Designing a minibinder for the reductase component of trigonelline monooxygenase

The starting design is a small helical protein resting against the reductase component of a flavin-dependent trigonelline monooxygenase from Gammaproteobacteria. The structures and outcomes here all come from computation, and no experiment confirms them.

Target: MVELDQLLKYITQGVYVVGVADGEQTHAFTAAWVMQVSFSPVLLAISINPEHHSYQLLKRGGVCSINVLNKQQMDLAAHFGQSGIQDKMATGQWQVAKTGAPILQESLAYFDCKVSHEVEAGDHQLVICEVLDAGQLNTGVPMLYAETGTMDDSDVLYDK

Starting binder: MSIIEQILNHPELDDYAKRVLRRLYKKKGGDEDRTLEKAVKLAGYLASKNFERIVQEGIKIRNQ

The two are predicted to dock like this:
């Protein structure tokens, strides 16, 4: 029997840095669970662990940027995928989006968003984001989450 | 008592997080360092209160 975690790896995912702001603070985190869910309006969804510090900023500020990483940016993905780092935003070059969200200038592309609403999705919150602005910043090939090795040993996350 | 056992006995660690950590420890052959290293990397995926903090506290104690 093929294990569930191996089958779930067939669900292709990119790697993104989500920038958040609440008008006083900014933060950013690496996410893989991002998808387009609407043409009109243009909506993206982010599945977020609500116990993360960045979720609280997202909830207070109601805005975010979604920044597409390229294949060569494993160090940035790893950096923003860690928690507990002092001065996390000192890494990367940032510009302020129209919403106030921090845009990562090294990314291939960014989407500047406001939060529309959230849906409970088991142990995560699915945050629905309306795209207000977008742009291409660099060229390259998008990073695939499967290439990071981050979900190696993910079978331990499932209760059978 | 090992650091893994101290973490598993932490009163604020929820039952799901305990099950995850036990499975990881077994999978790593009882290797405490490899278990803790991977637990930090997986912490972002667990919707579990205090898991990452408790693991980090255990790492600090081990490194004393």
């Amino acid at each position: 029997m093929v294990e569930l975690d191996q089958l779930l790896k067939y669900i292709t995912q990119g790697v993104y840095v989500v920038g958040v702001a609440d008008g006083e603070q900014t933060h950013a985190f690496t996410a893989a669970w991002v998808m387009q869910v609407s043409f009109s309006p243009v909506l993206l969804a982010i599945s977020i662990n609500p116990e993360h510090h960045s979720y609280q900023l997202l909830k207070r500020g109601g805005v975010c940027s979604i920044n597409v990483l390229n294949k060569q940016q494993m160090d940035l993905a790893a950096h923003f995928g860690q928690s507990g780092i002092q001065d996390k935003m000192a890494t990367g070059q940032w510009q302020v989006a129209k919403t106030g969200a921090p845009i990562l200038q090294e990314s291939l592309a960014y989407f500047d968003c406001k939060v529309s609403h959230e849906v409970e999705a088991g142990d995560h919150q699915l945050v629905i984001c309306e795209v207000l602005d977008a742009g291409q910043l660099n060229t390259g090939v998008p990073m695939l989450y499967a290439e990071t090795g981050t979900m190696d040993d993910s079978d331990v996350l499932y209760d059978k | 008592m090992s650091i893994i056992e101290q973490i598993l006995n932490h009163p604020e660690l929820d039952d799901y997080a305990k099950r995850v950590l036990r499975r990881l420890y077994k999978k790593k052959g009882g290797d405490e360092d490899r278990t803790l290293e991977k637990a930090v990397k997986l912490a972002g995926y667990l919707a579990s209160k205090n898991f990452e903090r408790i693991v980090q506290e255990g790492i600090k104690i081990r490194n004393q």

The binder's second helix follows the target's acidic tail, from Asp153 to Asp159, offering basic side chains to the aspartates and greasy ones to Val156 and Leu157. Its third helix and the following loop reach target Asn49, Asp123 and Met151, and its fourth helix touches target Ser83. Each trial changes the binder and is judged against the template, the best design so far.

Binder Arg23 pairs with target Asp159 and hydrogen-bonds to the nearby backbone, while binder Ala47 rests on target Asp123. If we introduce Arg23Lys and Ala47Pro, should we expect an improvement?

Prediction: No, expect a decline, with no reliable placement on the target. Lysine offers fewer hydrogen bonds and proline restricts the loop, so either could be responsible. The template stays.

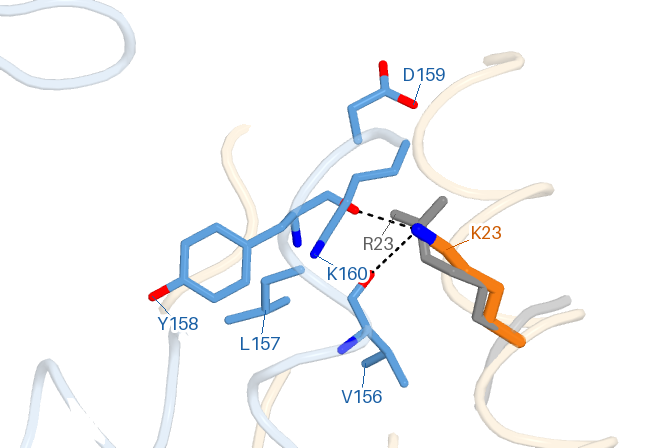
Arg23Lys near target Val156 to Lys160, with the old side chain gray, the new one orange and the target blue. Only one of the repeated predictions is pictured each time, with dashes for its possible hydrogen bonds; the discussion ignores those that don't recur across predictions.

Binder Val20 lies against target Val156 and Leu157, Gly44 bonds through its backbone to target Asn49, and Glu52 bonds to target Ser83. Could Val20Glu, Gly44Ala and Glu52Asn tighten the predicted hold?

Prediction: No, a far looser hold, and no dependable pose. A carboxylate on a greasy patch amid aspartates is a plausible culprit, though it is not tested alone.

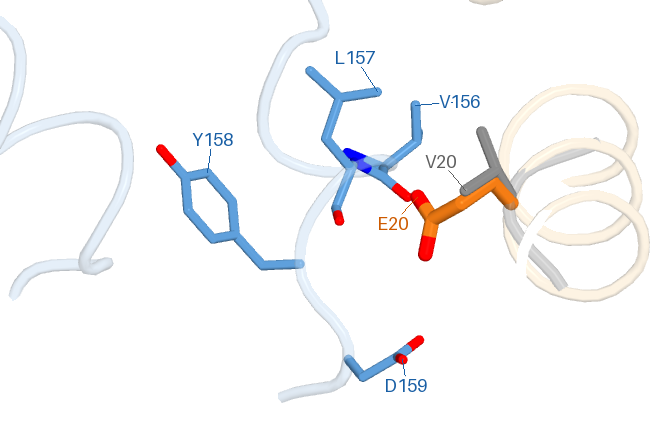
Val20Glu, laid onto the template's pose, beside target Val156 to Asp159.

Binder Val40 and Lys41, in the third helix, make no lasting contact. Is it true that Val40Arg and Lys41Phe would leave predicted binding unaffected?

Prediction: No, binding would rise. Phe41 settles among target Ala78, Gly81, Gln82, Met151 and Asp152, while Arg40 leans on target Gln82 and bonds to the Ser83 backbone. Together they probably put idle surface to work, with the ring covering nonpolar atoms. Both changes enter the template.

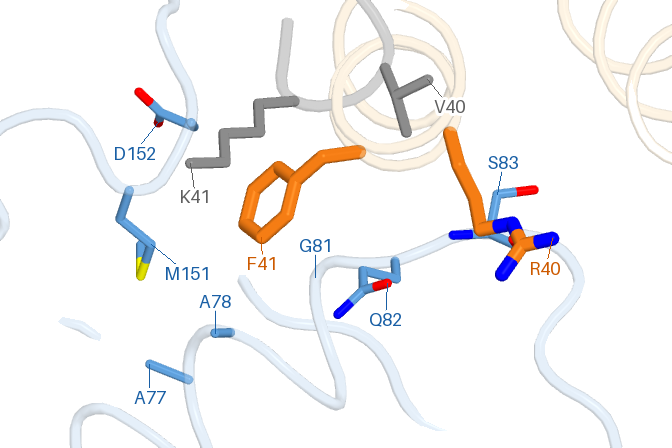
Lys41Phe and Val40Arg near target Ala78, Gln82, Ser83 and Met151.

Binder Lys38 pairs with target Asp153 and bonds to the Thr150 and Met151 backbone. Binder Leu46 touches target Leu157 and Asn49, and Lys49 grazes target Glu51. Should we expect Lys38Ile, Leu46Glu and Lys49Leu to help?

Prediction: No, expect a steep decline, with the binder's position left uncertain. Removing positive charges while adding a negative one probably suits this acidic surface poorly.

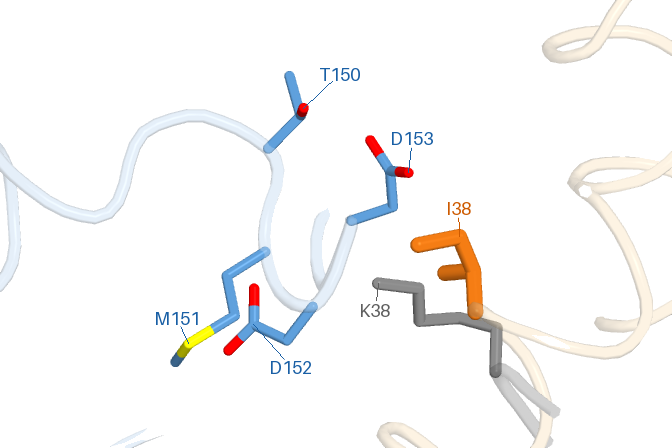
Lys38Ile beside target Thr150 to Asp153.

Binder Phe41 occupies the hollow by target Ala78 and Met151, Lys49 brushes target Glu51, and Glu52 bonds to target Ser83. Could Phe41Gln, Lys49Tyr and Glu52Tyr give a tighter modelled hold?

Prediction: No, a much looser one, and no convincing complex. Losing the ring at 41 may be costly, but the bulky tyrosines could also interfere.

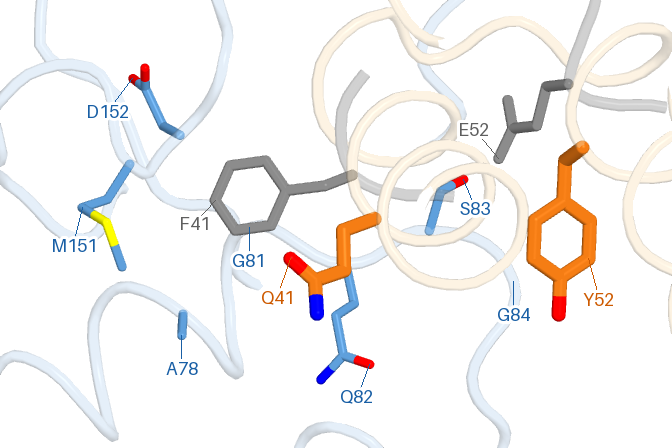
Phe41Gln and Glu52Tyr near target Ala78, Gln82, Ser83 and Met151.

Binder Arg19 forms a salt bridge with target Asp159, and Gly44 has its backbone bond to target Asn49. Would Arg19Lys and Gly44Ala leave predicted binding as it is?

Prediction: Yes, essentially unaffected. Lysine keeps the salt bridge and alanine the backbone bond, so Gly44Ala alone is unlikely to explain its earlier failure. Neither change is carried forward.

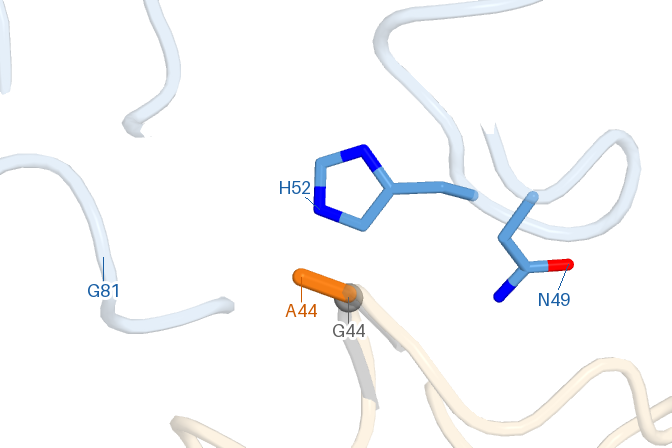
Gly44Ala beside target Asn49, His52 and Gly81.

Binder Val20 sits on target Val156 and Leu157, and Ala47 on target Asp123. If we introduce Val20Leu and Ala47Pro, should the design improve?

Prediction: No, expect a large decline, without a trustworthy pose. Proline at 47 has now appeared in two losing variants and may distort the loop, although leucine could also crowd position 20.

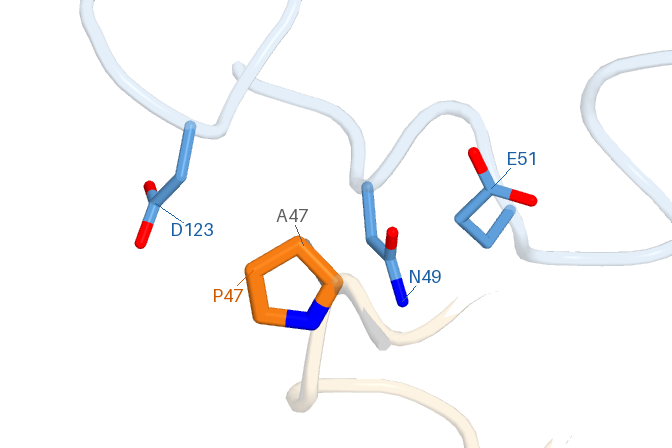
Ala47Pro near target Asn49, Glu51 and Asp123.

Binder Ala17 has no steady partner, Leu46 meets target Asn49 and Leu157, and Glu52 bonds to target Ser83. Could Ala17Ser, Leu46Ile and Glu52Asp strengthen the predicted hold?

Prediction: Yes, a tighter hold. Ile46 keeps the same partners, Asp52 still bonds to target Ser83, and Ser17 stays out of contact. The contacts do not explain the gain. All three changes join the template.

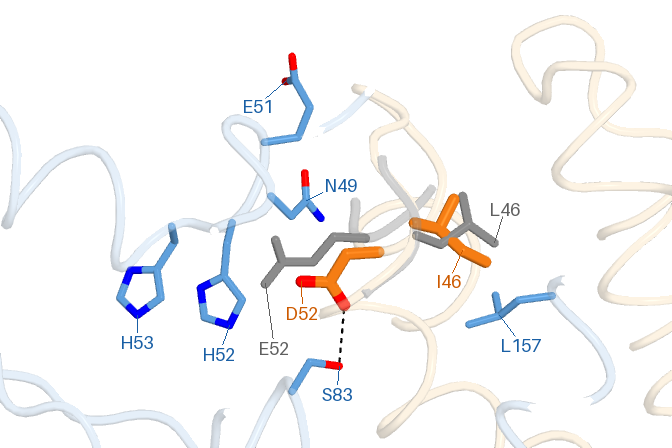
Glu52Asp and Leu46Ile near target Asn49, Ser83 and Leu157.

Binder His10 sits in a loop with no regular target contact, while Leu24 covers target Asp153 and Val156. Is it true that His10Asn and Leu24Val would make no difference to predicted binding?

Prediction: No, binding would drop. Val24 reaches only target Val156, suggesting that the longer leucine fits better, although an indirect effect of Asn10 remains possible.

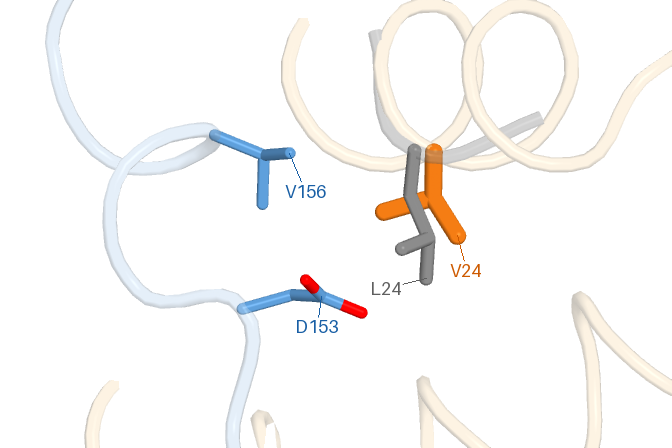
Leu24Val beside target Asp153 and Val156.

Binder Lys27 pairs with target Asp153 and Asp155, and Lys38 touches target Thr150, Met151 and Asp153. Binder Tyr45 now bonds to target Asp152 and rests on Leu157. Should we expect a gain from Lys27His, Lys38Asp and Tyr45His?

Prediction: No, expect a decline. His45 keeps both partners, but His27 trades its salt bridges for contact with target Val156, and Asp38 puts negative charge beside target Asp153. A poorer charge match is the likely cause.

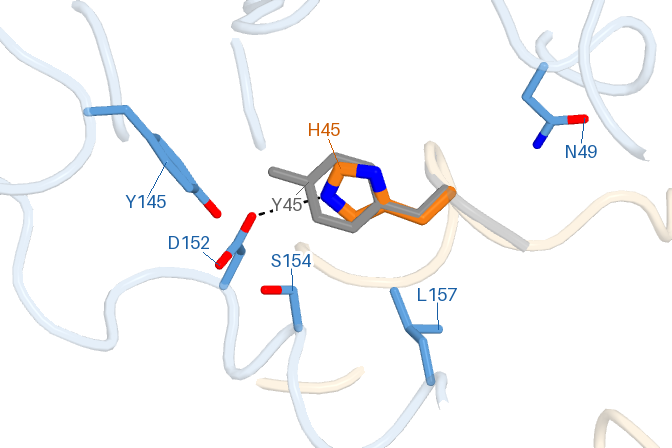
Tyr45His near target Tyr145, Asp152 and Leu157.

Binder Ala47 touches target Asp123, Gln56 bonds to target Ser83, and Arg62 has no steady contact. Could Ala47Arg, Gln56Leu and Arg62Leu tighten the computed hold?

Prediction: Yes, a tighter hold. Arg47 stretches across target Pro50 and Asp123, Leu56 lies against target Gly84, and Leu62 finds no partner. Broader packing may explain the gain, though no single change can claim it. This becomes the template.

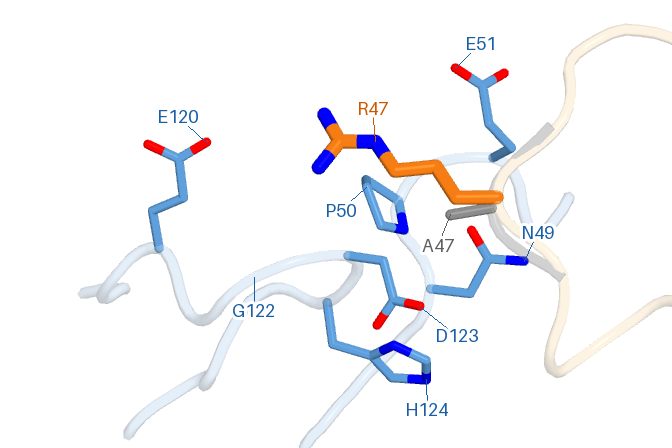
Ala47Arg near target Pro50, Glu51 and Asp123.

Binder Tyr16 bonds to the backbone of target Leu157 and leans on Asp159, while binder Asp52 bonds to target Ser83. Would predicted binding be unaffected by Tyr16Arg and Asp52His?

Prediction: No, it would drop sharply, and the binder has no credible placement. Both changes disturb a hydrogen bond, and positive charge near the acidic tail seems insufficient to compensate.

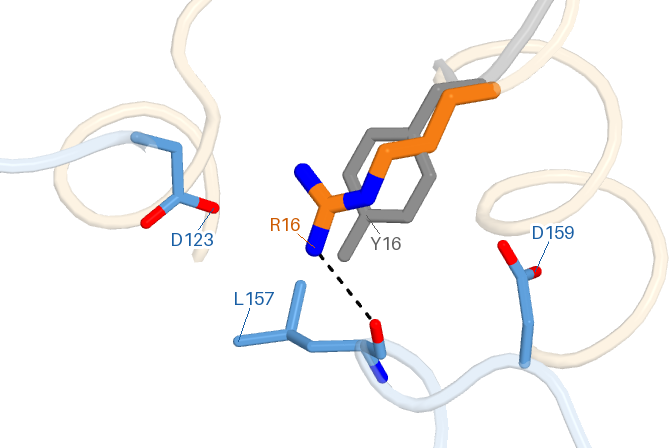
Tyr16Arg near target Asp123, Leu157 and Asp159.

Binder Tyr16 meets target Leu157 and Asp159, and Arg23 bonds to the target's Val156 backbone while pairing with Asp159. If we introduce Tyr16Asp and Arg23Lys, should we expect better?

Prediction: No, expect a large decline. Asp16 loses contact, and Lys23 bonds to the target backbone but forms no salt bridge. Together they probably loosen the grip around target Asp159.

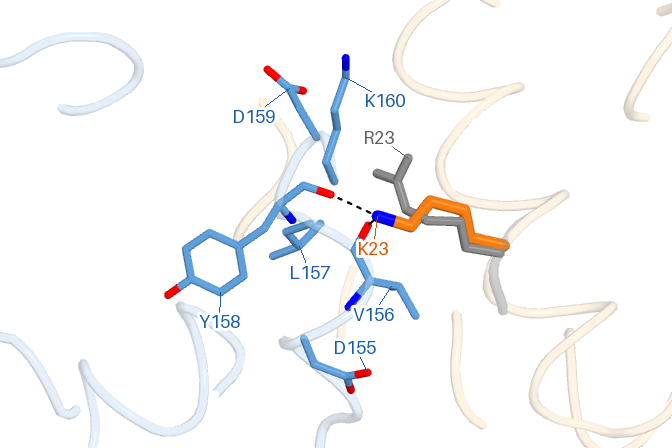
Arg23Lys alongside target Asp155 to Lys160.

Binder Arg23 holds target Val156 and Asp159, Phe41 nestles by target Ala78 and Met151, and Ala43 skims target Asn49 and Ser83. Could Arg23His, Phe41Trp and Ala43Gln firm up the predicted hold?

Prediction: No, a far looser hold, with no reliable pose. Histidine lacks arginine's reach and steady charge, and the larger residues at 41 and 43 may not fit.

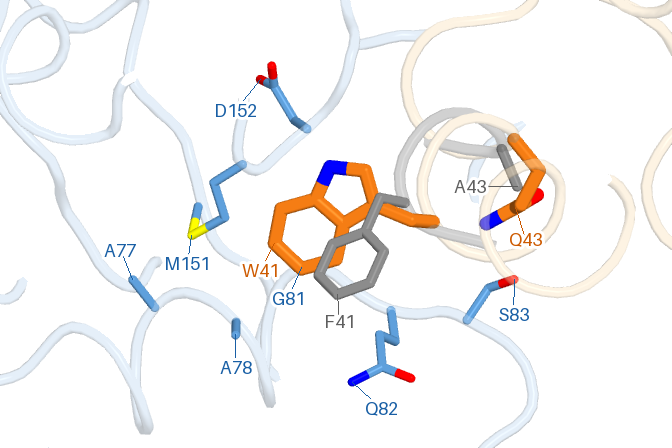
Phe41Trp and Ala43Gln near target Ala78, Gln82, Ser83 and Met151.

Binder Tyr16 bonds to target Leu157, while Lys49 only brushes target Glu51. Is it true that Tyr16Leu and Lys49Ile would leave modelled binding unchanged?

Prediction: No, binding would fall steeply. Ile49 still grazes target Glu51, but Leu16 loses touch with the target. With arginine, aspartate and leucine all appearing in losing variants, position 16 probably needs tyrosine's reach and hydroxyl, though none is tested alone.

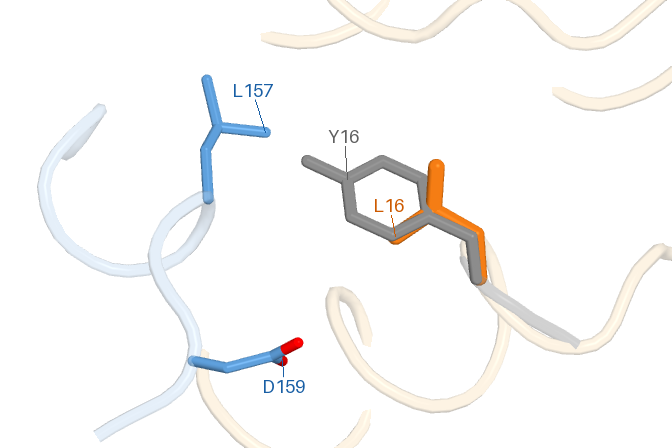
Tyr16Leu beside target Leu157 and Asp159.

Binder Arg23 pairs with target Asp159, and Arg40 bonds to the target's Ser83 backbone. Should we expect Arg23Lys and Arg40Val to improve the design?

Prediction: No, expect a large decline. Val40 keeps backbone bonding to target Ser83, while Lys23 again misses the salt bridge. That recurring loss points toward position 23, although losing the charge at 40 may contribute.

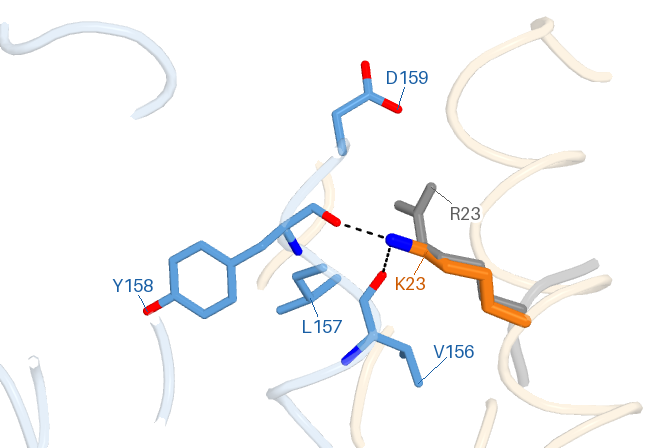
Arg23Lys beside target Val156 to Asp159.

Binder Phe41 lies among target Ala78, Gln82, Met151 and Asp152, Leu42 rests on target Val156 and Leu157, and Leu56 on target Gly84. Could Phe41Val, Leu42Ile and Leu56Phe give a tighter predicted hold?

Prediction: No, a much looser hold, and the pose is uncertain. Valine may underfill the hollow, and branching close to the backbone at both 41 and 42 may unsettle the helix. Phe56 could share the blame.

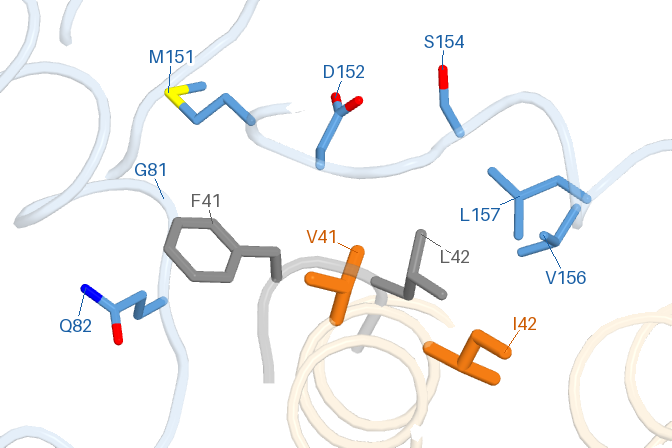
Phe41Val and Leu42Ile, laid onto the template's pose, near target Gln82, Met151, Val156 and Leu157.

The best design therefore carries Ala17Ser, Val40Arg, Lys41Phe, Leu46Ile, Ala47Arg, Glu52Asp, Gln56Leu and Arg62Leu. It is predicted to bind far better than the start, with a confidently modelled interface.

Best binder: MSIIEQILNHPELDDYSKRVLRRLYKKKGGDEDRTLEKARFLAGYIRSKNFDRIVLEGIKILNQ

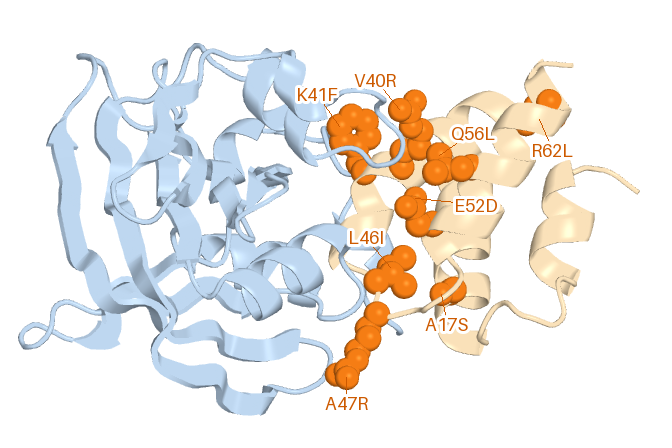
The whole final complex, with the target pale blue, the binder pale orange and the changed side chains as orange spheres.

What, then, does this target want? Along its acidic tail, the predictions favor positive charge at binder positions 19, 27, 28 and 38, with lysine apparently as good as arginine at 19. They favor arginine specifically at 23, and tyrosine at 16 to reach the target's Leu157 backbone. Target Val156 and Leu157 suit the aliphatic binder residues Val20, Leu24, Leu42 and Ile46.

Elsewhere, the predictions favor binder Phe41 in the hollow by target Ala78 and Met151, and Arg40, Asp52 and Leu56 along the target's Ser83 loop. They also favor a small residue at binder position 44, backbone bonds to target Asn49, and Arg47 across target Pro50 and Asp123.

They disfavor acidic residues at binder positions 16, 20, 38 and 46, proline at 47, a shorter side chain at 24, and replacing Tyr16, Arg23 or Phe41. Because the changes come in groups, these preferences remain inferences about individual positions.